# Minibinder variants against a bacterial resolvase/invertase-type recombinase

The target is a bacterial resolvase/invertase-type recombinase catalytic domain-containing protein.

Target sequence: MTSYVAYARVSTAKQGRSGLGLEAQQAAIAAYVKAGDTLLAPTYVEVESGKRTDRPELANALRHAKLTGATLLVAKLDRLSRNVRFLLTLLESGVDVAFCDLPQVSGAMGRFMLTQMAAVAELEAGLISERTKAALAAAKERGAVLGGFRGVKVDPAQGLAERQRRAEDFAGRVRQEVESLKAQGATSLRDIATKLNERGIKTRRGGEWSAVQVSRVMAE

Starting binder, the first reference: MSTEESAKVRSVEYVRVAPEQLRATRDPAERRRIAEESIDKQAAAFREVQALHPETPPEAPATVRRLLSEFLSFILAFLARMDAQ

Predicted starting complex, target first:
Amino acid sequence: MTSYVAYARVSTAKQGRSGLGLEAQQAAIAAYVKAGDTLLAPTYVEVESGKRTDRPELANALRHAKLTGATLLVAKLDRLSRNVRFLLTLLESGVDVAFCDLPQVSGAMGRFMLTQMAAVAELEAGLISERTKAALAAAKERGAVLGGFRGVKVDPAQGLAERQRRAEDFAGRVRQEVESLKAQGATSLRDIATKLNERGIKTRRGGEWSAVQVSRVMAE
Amino acid sequence: MSTEESAKVRSVEYVRVAPEQLRATRDPAERRRIAEESIDKQAAAFREVQALHPETPPEAPATVRRLLSEFLSFILAFLARMDAQ
């Protein structure tokens, strides 16, 4: 019995093929989720461009998965398998991951596969960056080549670790979710409570959210 | 350290050593041998961990091996292009 939070990506919102690509990913997600399992709403969709490196929808999906104990279901691993930042983000999250295009690898074995792929991706990044290092020998850092693997064996930074712990506790994650809902247009505490409940997010005691409980968690 | 954790550490170590070995030669056959040895060791580590997870389908190691091979083939092609200039 598994709950899923789905993550899909499209290269652009242009007319035509972008819609077909997303529809195919949504169909793969639906086919992956078996009877007895649950697909939590919403499905998070990242619009990728060649210039952007951040993935705010991935962060939203991972937070949702953490708040519900769900597995992150990635519609298509494909070219993301070579993206060091993506692989490290998944590994550092601690969230279980499954892939519609690799149904034979999930759970603990899926995390081990991600570890192996991240190591190869760091090798590529290290070899490619040699040209940049040679060109920029003057002032700067040199450690980017192997320092990038720090994600495989992450040590928390001192001051940063403290802020991350606060953001990662239950109340902190709920506040981040509430802020995300506000950014999407939710305006009242009652509306926020309804959306939290629709997303399957439970209170600390395992119950449904009310406007009062939302008010309390935001005041902490 | 658990058997699973030990295999994960060995898998990363095999890849970490490869950059120096790949830089030490421009011979494409030797580079392929180095890459294939790393993939073999990573696949063996995956199988070792898989033995602790019998629910995993038997085709999973081959799938992982294929993905790793495709990635390293891309890296070898990149190195060949750089050496040709």
């Amino acid at each position: 019995m598994t709950s899923y939070v789905a993550y899909a990506r499209v290269s652009t919102a242009k007319q035509g093929r972008s819609g077909l690509g997303l529809e195919a990913q949504q169909a793969a997600i639906a086919a992956y989720v078996k009877a007895g399992d649950t697909l939590l709403a919403p499905t998070y969709v990242e619009v990728e461009s060649g210039k952007r490196t951040d993935r705010p929808e991935l962060a939203n999906a991972l937070r949702h998965a953490k708040l519900t104990g769900a597995t992150l279901l990635v519609a298509k691993l494909d070219r993301l398998s070579r993206n060091v930042r993506f692989l490290l983000t998944l590994l550092e999250s601690g969230v279980d991951v499954a892939f519609c295009d690799l149904p034979q690898v999930s759970g603990a074995m899926g995390r081990f596969m991600l570890t192996q792929m991240a190591a190869v991706a760091e090798l590529e990044a290290g070899l490619i960056s040699e040209r940049t290092k040679a060109a920029l020998a003057a002032a700067k850092e040199r450690g980017a080549v192997l320092g990038g693997f720090r994600g495989v064996k992450v040590d928390p930074a001192q001051g940063l670790a403290e802020r991350q712990r606060r953001a990662e506790d239950f109340a902190g994650r709920v506040r981040q979710e509430v802020e995300s809902l506000k950014a999407q247009g939710a305006t009242s505490l009652r509306d926020i409570a309804t959306k939290l409940n629709e997303r399957g997010i439970k209170t600390r005691r395992g119950g449904e959210w009310s406007a009062v409980q939302v008010s309390r968690v935001m005041a902490e | 350290m658990s058997t699973e954790e030990s295999a994960k550490v060995r898998s990363v170590e095999y890849v970490r050593v490869a950059p120096e070995q790949l830089r030490a030669t421009r011979d494409p056959a030797e580079r392929r041998r180095i890459a294939e040895e790393s993939i073999d060791k990573q696949a063996a580590a995956f199988r070792e961990v898989q033995a602790l997870h019998p629910e995993t389908p038997p085709e999973a190691p081959a799938t992982v091996r294929r993905l790793l091979s495709e990635f390293l083939s891309f890296i070898l092609a990149f190195l060949a292009r750089m050496d040709a200039q």

All structures and binding effects here are computed predictions, not experimental measurements.

## Round 1: L67A and L68Y

What happens when one leucine in binder helix 3 shrinks and its neighbor becomes aromatic?

Result: The predicted effect is strongly negative. Leu67 packs against target Leu102 and Met117, and Leu68 against target Gln116 and Met117. The variant cannot be placed reliably, and neither mutation can be blamed alone.

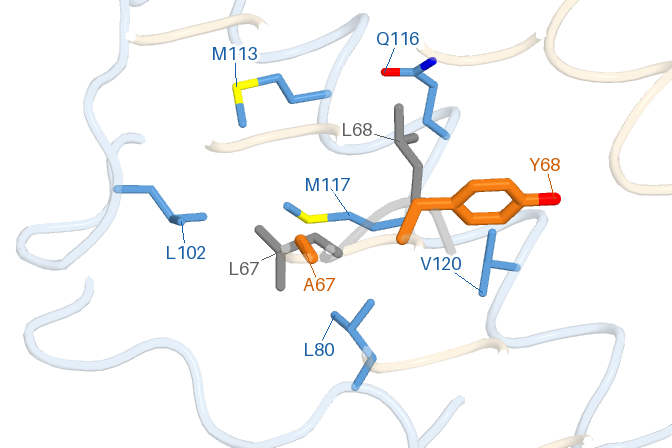
L67A and L68Y near target Leu102, Gln116 and Met117, with old side chains gray, new ones orange and target residues blue. Only one of the repeated predictions is pictured each time, with dashes for its possible hydrogen bonds; a bond that most other predictions lack is treated as absent in the text.

## Round 2: A45L and L72D

How does leucine in helix 2 combine with aspartate in helix 3?

Result: The computed effect is about neutral, so the reference stays. Leu45 rests against target Phe112, which alanine only grazes, while Asp72 nearly loses leucine's contact with target Val120. A nonpolar gain may offset a loss.

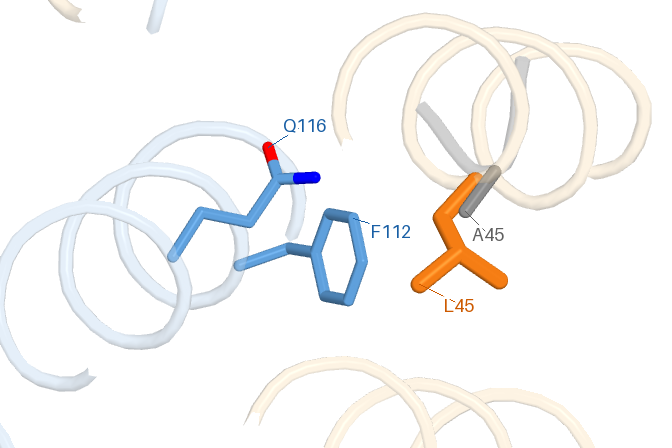
A45L beside target Phe112 and Gln116.

## Round 3: F71M

What does exchanging a helix 3 ring for methionine do?

Result: It is predicted to improve binding and enters the reference. Both side chains contact target Val120 and Ala121, but methionine trades target Arg82 for Met117. A flexible chain may fit this nonpolar patch better than a rigid ring.

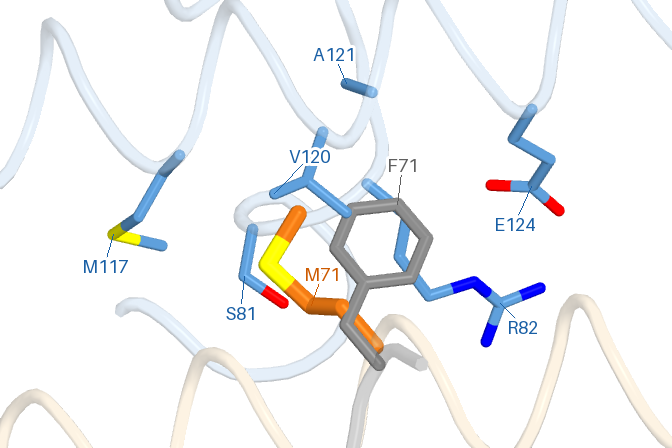
F71M among target Arg82, Met117, Val120 and Ala121.

## Round 4: F46Y

Does adding a hydroxyl to this helix 2 ring matter?

Result: The mutation is disfavored by the calculation. The ring keeps target Met109 and Phe112 but exchanges Gln116 for Met113. These greasy surroundings probably offer a hydroxyl little compensation for leaving water.

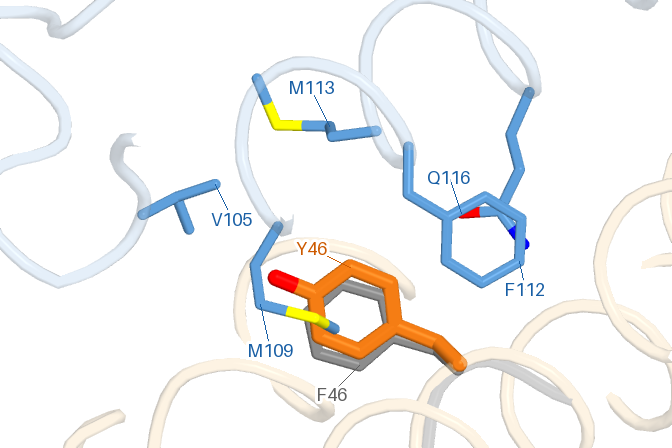
F46Y with target Met109, Phe112, Met113 and Gln116.

## Round 5: A7S

How does serine compare with alanine in helix 1?

Result: Serine is computed to be unfavorable. In the reference, Ala7 lies against target Phe112, whereas Ser7 hardly reaches it. A methyl group likely suits the aromatic surface better than a polar side chain.

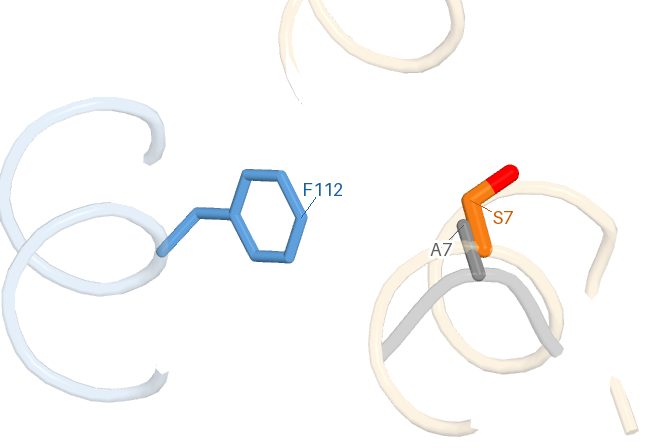
A7S next to target Phe112.

## Round 6: A60Q and L68S

What follows from making two helix 3 positions polar?

Result: The pair is predicted to impair binding severely. Ala60 sits against target Gln104, and Leu68 against target Gln116 and Met117, but the variant has no dependable binding mode. Crowding at position 60 or lost packing at 68 could be responsible.

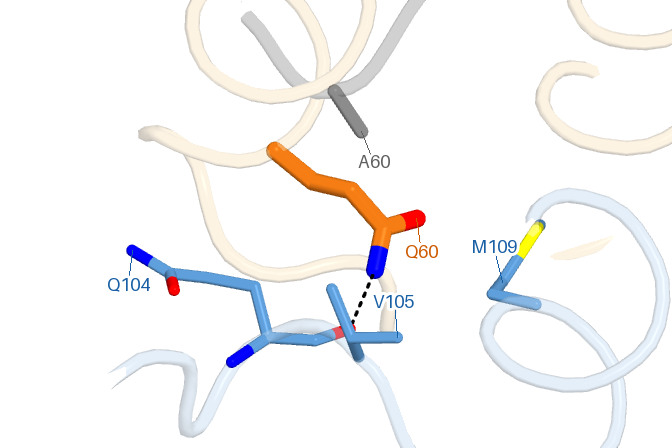
A60Q near target Gln104, Val105 and Met109.

## Round 7: A60G

What if the same alanine becomes glycine instead?

Result: The calculation strongly disfavors it and yields no trustworthy complex. Glycine removes the methyl group beside target Gln104 and may also loosen the start of binder helix 3.

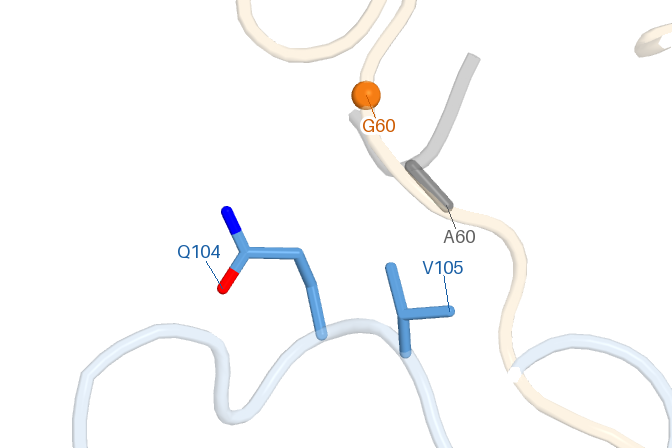
A60G beside target Gln104 and Val105.

## Round 8: L67R

How does a positive charge fare at this helix 3 position?

Result: The predicted effect is large and negative. Leu67 only brushes target Leu102 and Met113 in this reference, yet arginine leaves the binder's placement uncertain. Burying a charge among nonpolar residues is a plausible cost.

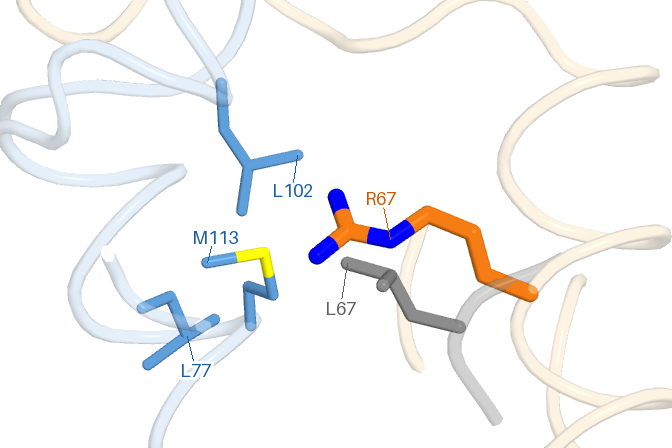
L67R near target Leu77, Leu102 and Met113.

## Round 9: L72Y

What does tyrosine do further along helix 3?

Result: It is favored by the calculation and joins F71M in the reference. Leucine contacts target Val120, while tyrosine also reaches Leu123, suggesting that the ring covers more nonpolar surface. Binder Gln42 also gains a hydrogen bond to the backbone of target Gln116.

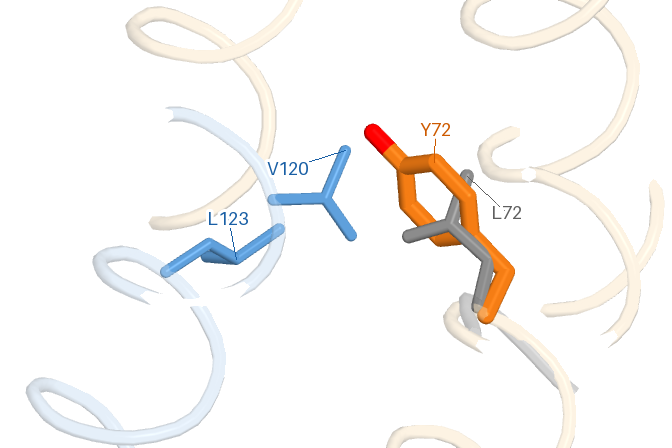
L72Y with target Val120 and Leu123.

## Round 10: L67V

How does a shorter, branched side chain compare with binder Leu67?

Result: Predicted binding is essentially unchanged, and leucine stays. Valine keeps target Leu102 and adds Met117, while binder Thr63 shifts its packing from target Gln104 to Leu102. Unlike arginine, valine preserves the hydrophobic character this site seems to need.

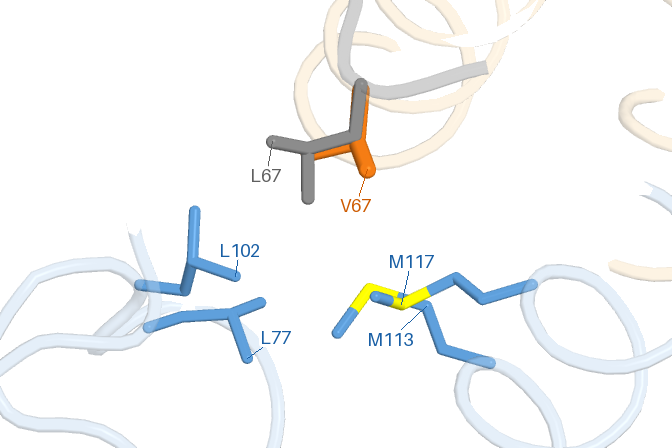
L67V among target Leu102, Met113 and Met117.

## Round 11: P57I

What happens when isoleucine replaces proline in the loop before helix 3?

Result: The mutation is computed to be highly unfavorable. Pro57 rests on target Gln104, and the variant cannot be positioned with confidence. Proline's rigid ring may hold the loop in a suitable shape.

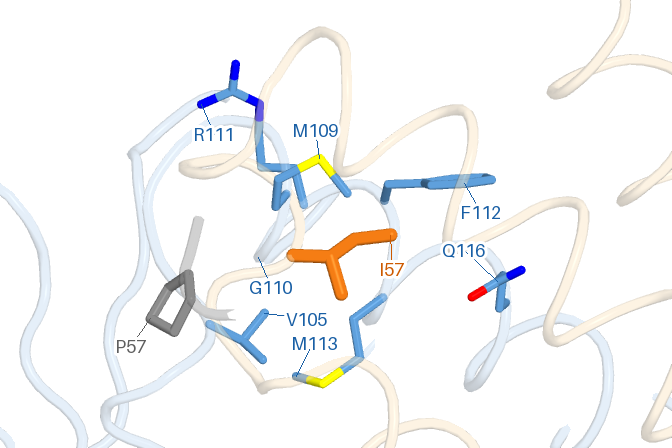
P57I with target Val105, Met109 and Phe112.

## Round 12: Q50F

How does an aromatic ring fare late in helix 2?

Result: It is predicted to impair binding greatly. Gln50 only skims target Met109, and phenylalanine gives no reliable complex. That light contact does not explain so large an effect.

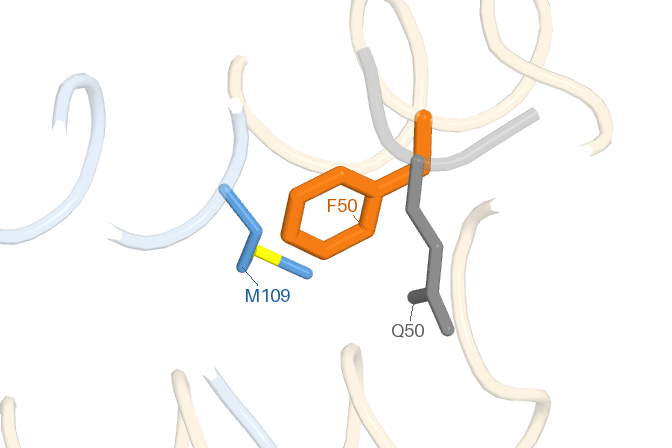
Q50F beside target Met109.

## Round 13: K8I and P57N

What comes of pairing isoleucine in helix 1 with asparagine in the loop?

Result: The pair is heavily disfavored by the calculation. Ile8 still meets target Phe112, and Asn57 target Gln104. Elsewhere, binder Arg23 loses its salt bridge to target Glu130, and binder Thr63 and Leu68 lose some packing. Round 11 makes the missing proline a suspect, though K8I may contribute.

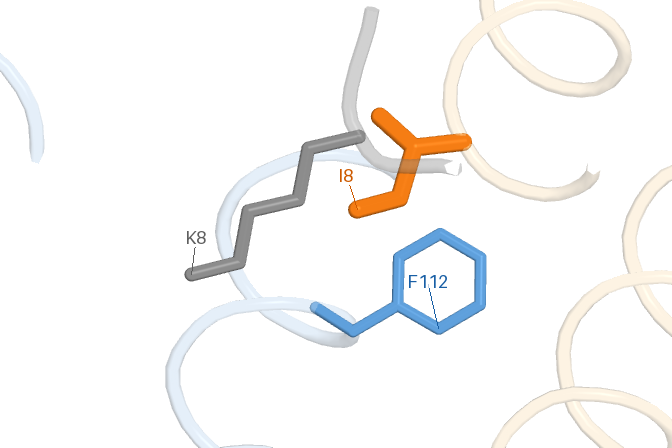
K8I next to target Phe112.

## Round 14: R31E

Does reversing a charge in helix 2 matter?

Result: The calculation shows no clear difference, so Arg31 stays. Neither side chain contacts the target consistently here, which may be why the charge counts for little.

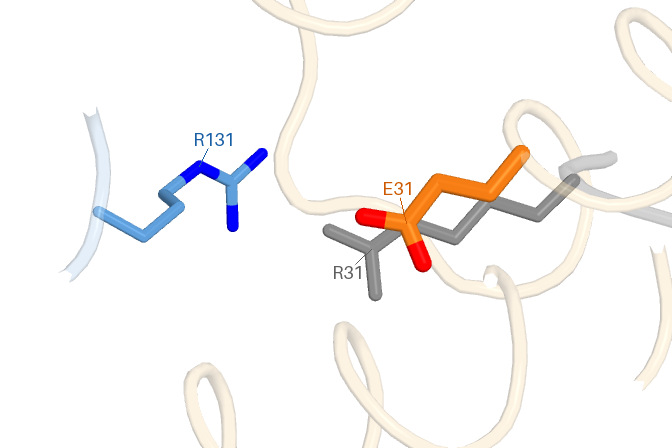
R31E near target Arg131.

## Round 15: P19G and L68Y

How does glycine in helix 1 combine with tyrosine in helix 3?

Result: The predicted effect is positive, and both mutations enter the reference. Tyr68 keeps leucine's packing against target Gln116 and adds a hydrogen bond to it, without the Met117 contact. Gly19 largely gives up proline's contact with target Leu123, but may relieve helix strain. Neither mutation is tested alone. The contrast with round 1 casts suspicion on L67A, although the backgrounds differ.

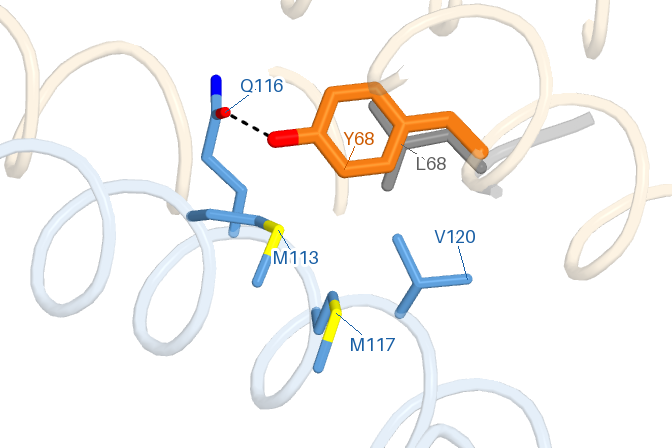
L68Y among target Met113, Gln116, Met117 and Val120.

## Round 16: G19M and H53K

What do methionine in helix 1 and lysine in the loop do together?

Result: They are computed to be very unfavorable, with no credible placement. Gly19 grazes target Leu123, and His53 lies against target Met109. New bulk at the first site or charge at the second could be the cause.

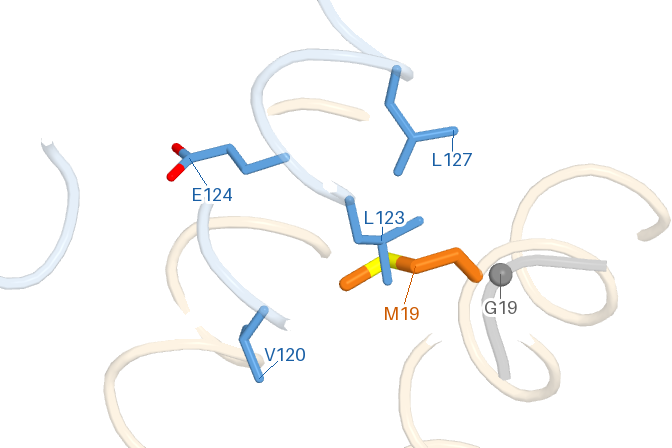
G19M near target Leu123 and Leu127.

## Round 17: Y68R

How does arginine compare with this helix 3 tyrosine?

Result: The predicted effect is sharply negative. Tyrosine's hydrogen bond and packing with target Gln116 disappear, and Arg68 finds no lasting partner. The binder shifts, and its helix 1 loses packing with target Thr115, Gln116 and Leu127. Position 68 appears to help seat the whole binder.

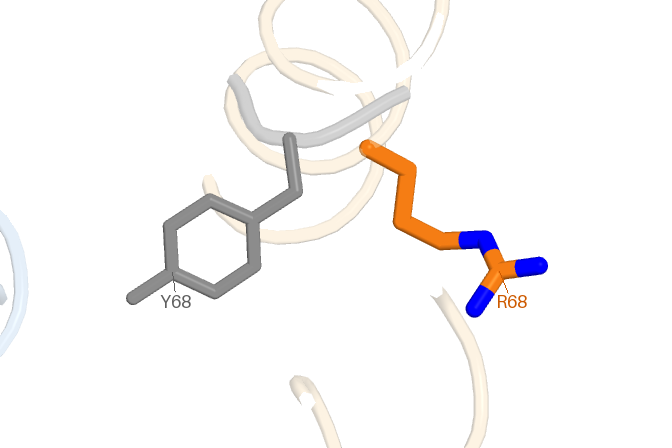
Y68R, with no target residue near enough to be drawn.

## Round 18: A7F and A45T

What happens when alanines in helices 1 and 2 both grow?

Result: The computed effect is roughly neutral, and neither mutation is kept. Phe7 contacts target Phe112 as alanine does, and Thr45 engages that ring more fully. At target Gln116, binder Gln42 gains a hydrogen bond while binder Ser11 loses packing, so the changes may cancel.

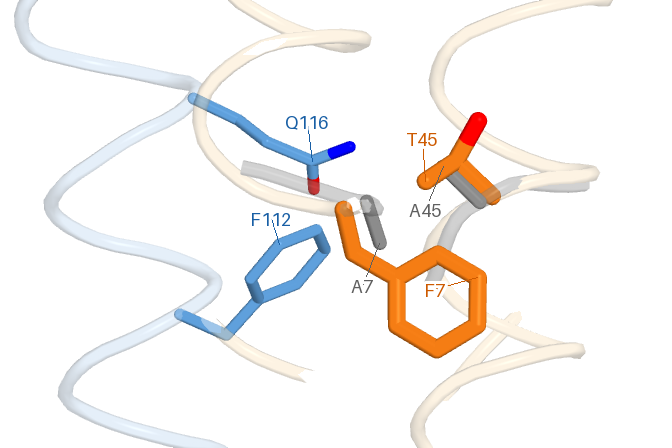
A7F and A45T beside target Phe112 and Gln116.

## The final design

The best design is the round 15 reference, carrying P19G, L68Y, F71M and L72Y. The calculation strongly favors it over the start, and its interface is predicted with confidence.

Final sequence: MSTEESAKVRSVEYVRVAGEQLRATRDPAERRRIAEESIDKQAAAFREVQALHPETPPEAPATVRRLYSEMYSFILAFLARMDAQ

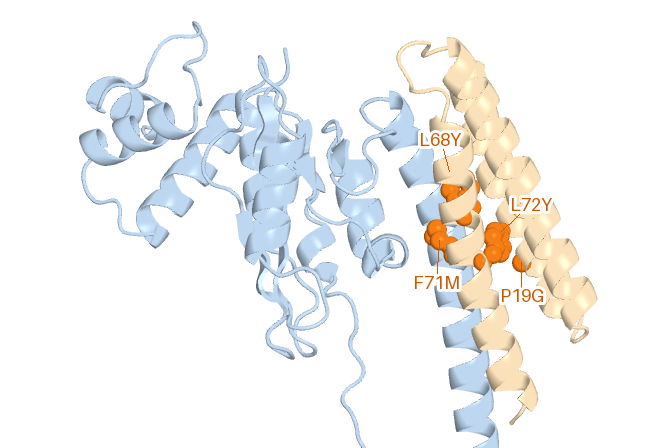
The final complex, with the target pale blue, the binder pale orange and side chains that differ from the start as orange spheres.

## What this target wants from a binder

The predictions favor nonpolar cover along the target helix from Met109 to Leu127. Binder Ala7, Phe46 and Val49 gather around target Phe112, and adding a hydroxyl at 7 or 46 is disfavored. In binder helix 3, the preference is for leucine or valine at 67, flexible methionine at 71 and tyrosine at 72, the last two against target Val120.

Polar groups have specific partners in the model. Binder Tyr68, favored together with Gly19, hydrogen-bonds to target Gln116, as does binder Ser11. Binder Arg23 and Asp83 form salt bridges with target Glu130 and Arg131, respectively.

Near target Gln104, the predictions favor keeping binder Pro57 and Ala60. They argue against arginine at binder positions 67 and 68, and against phenylalanine at 50.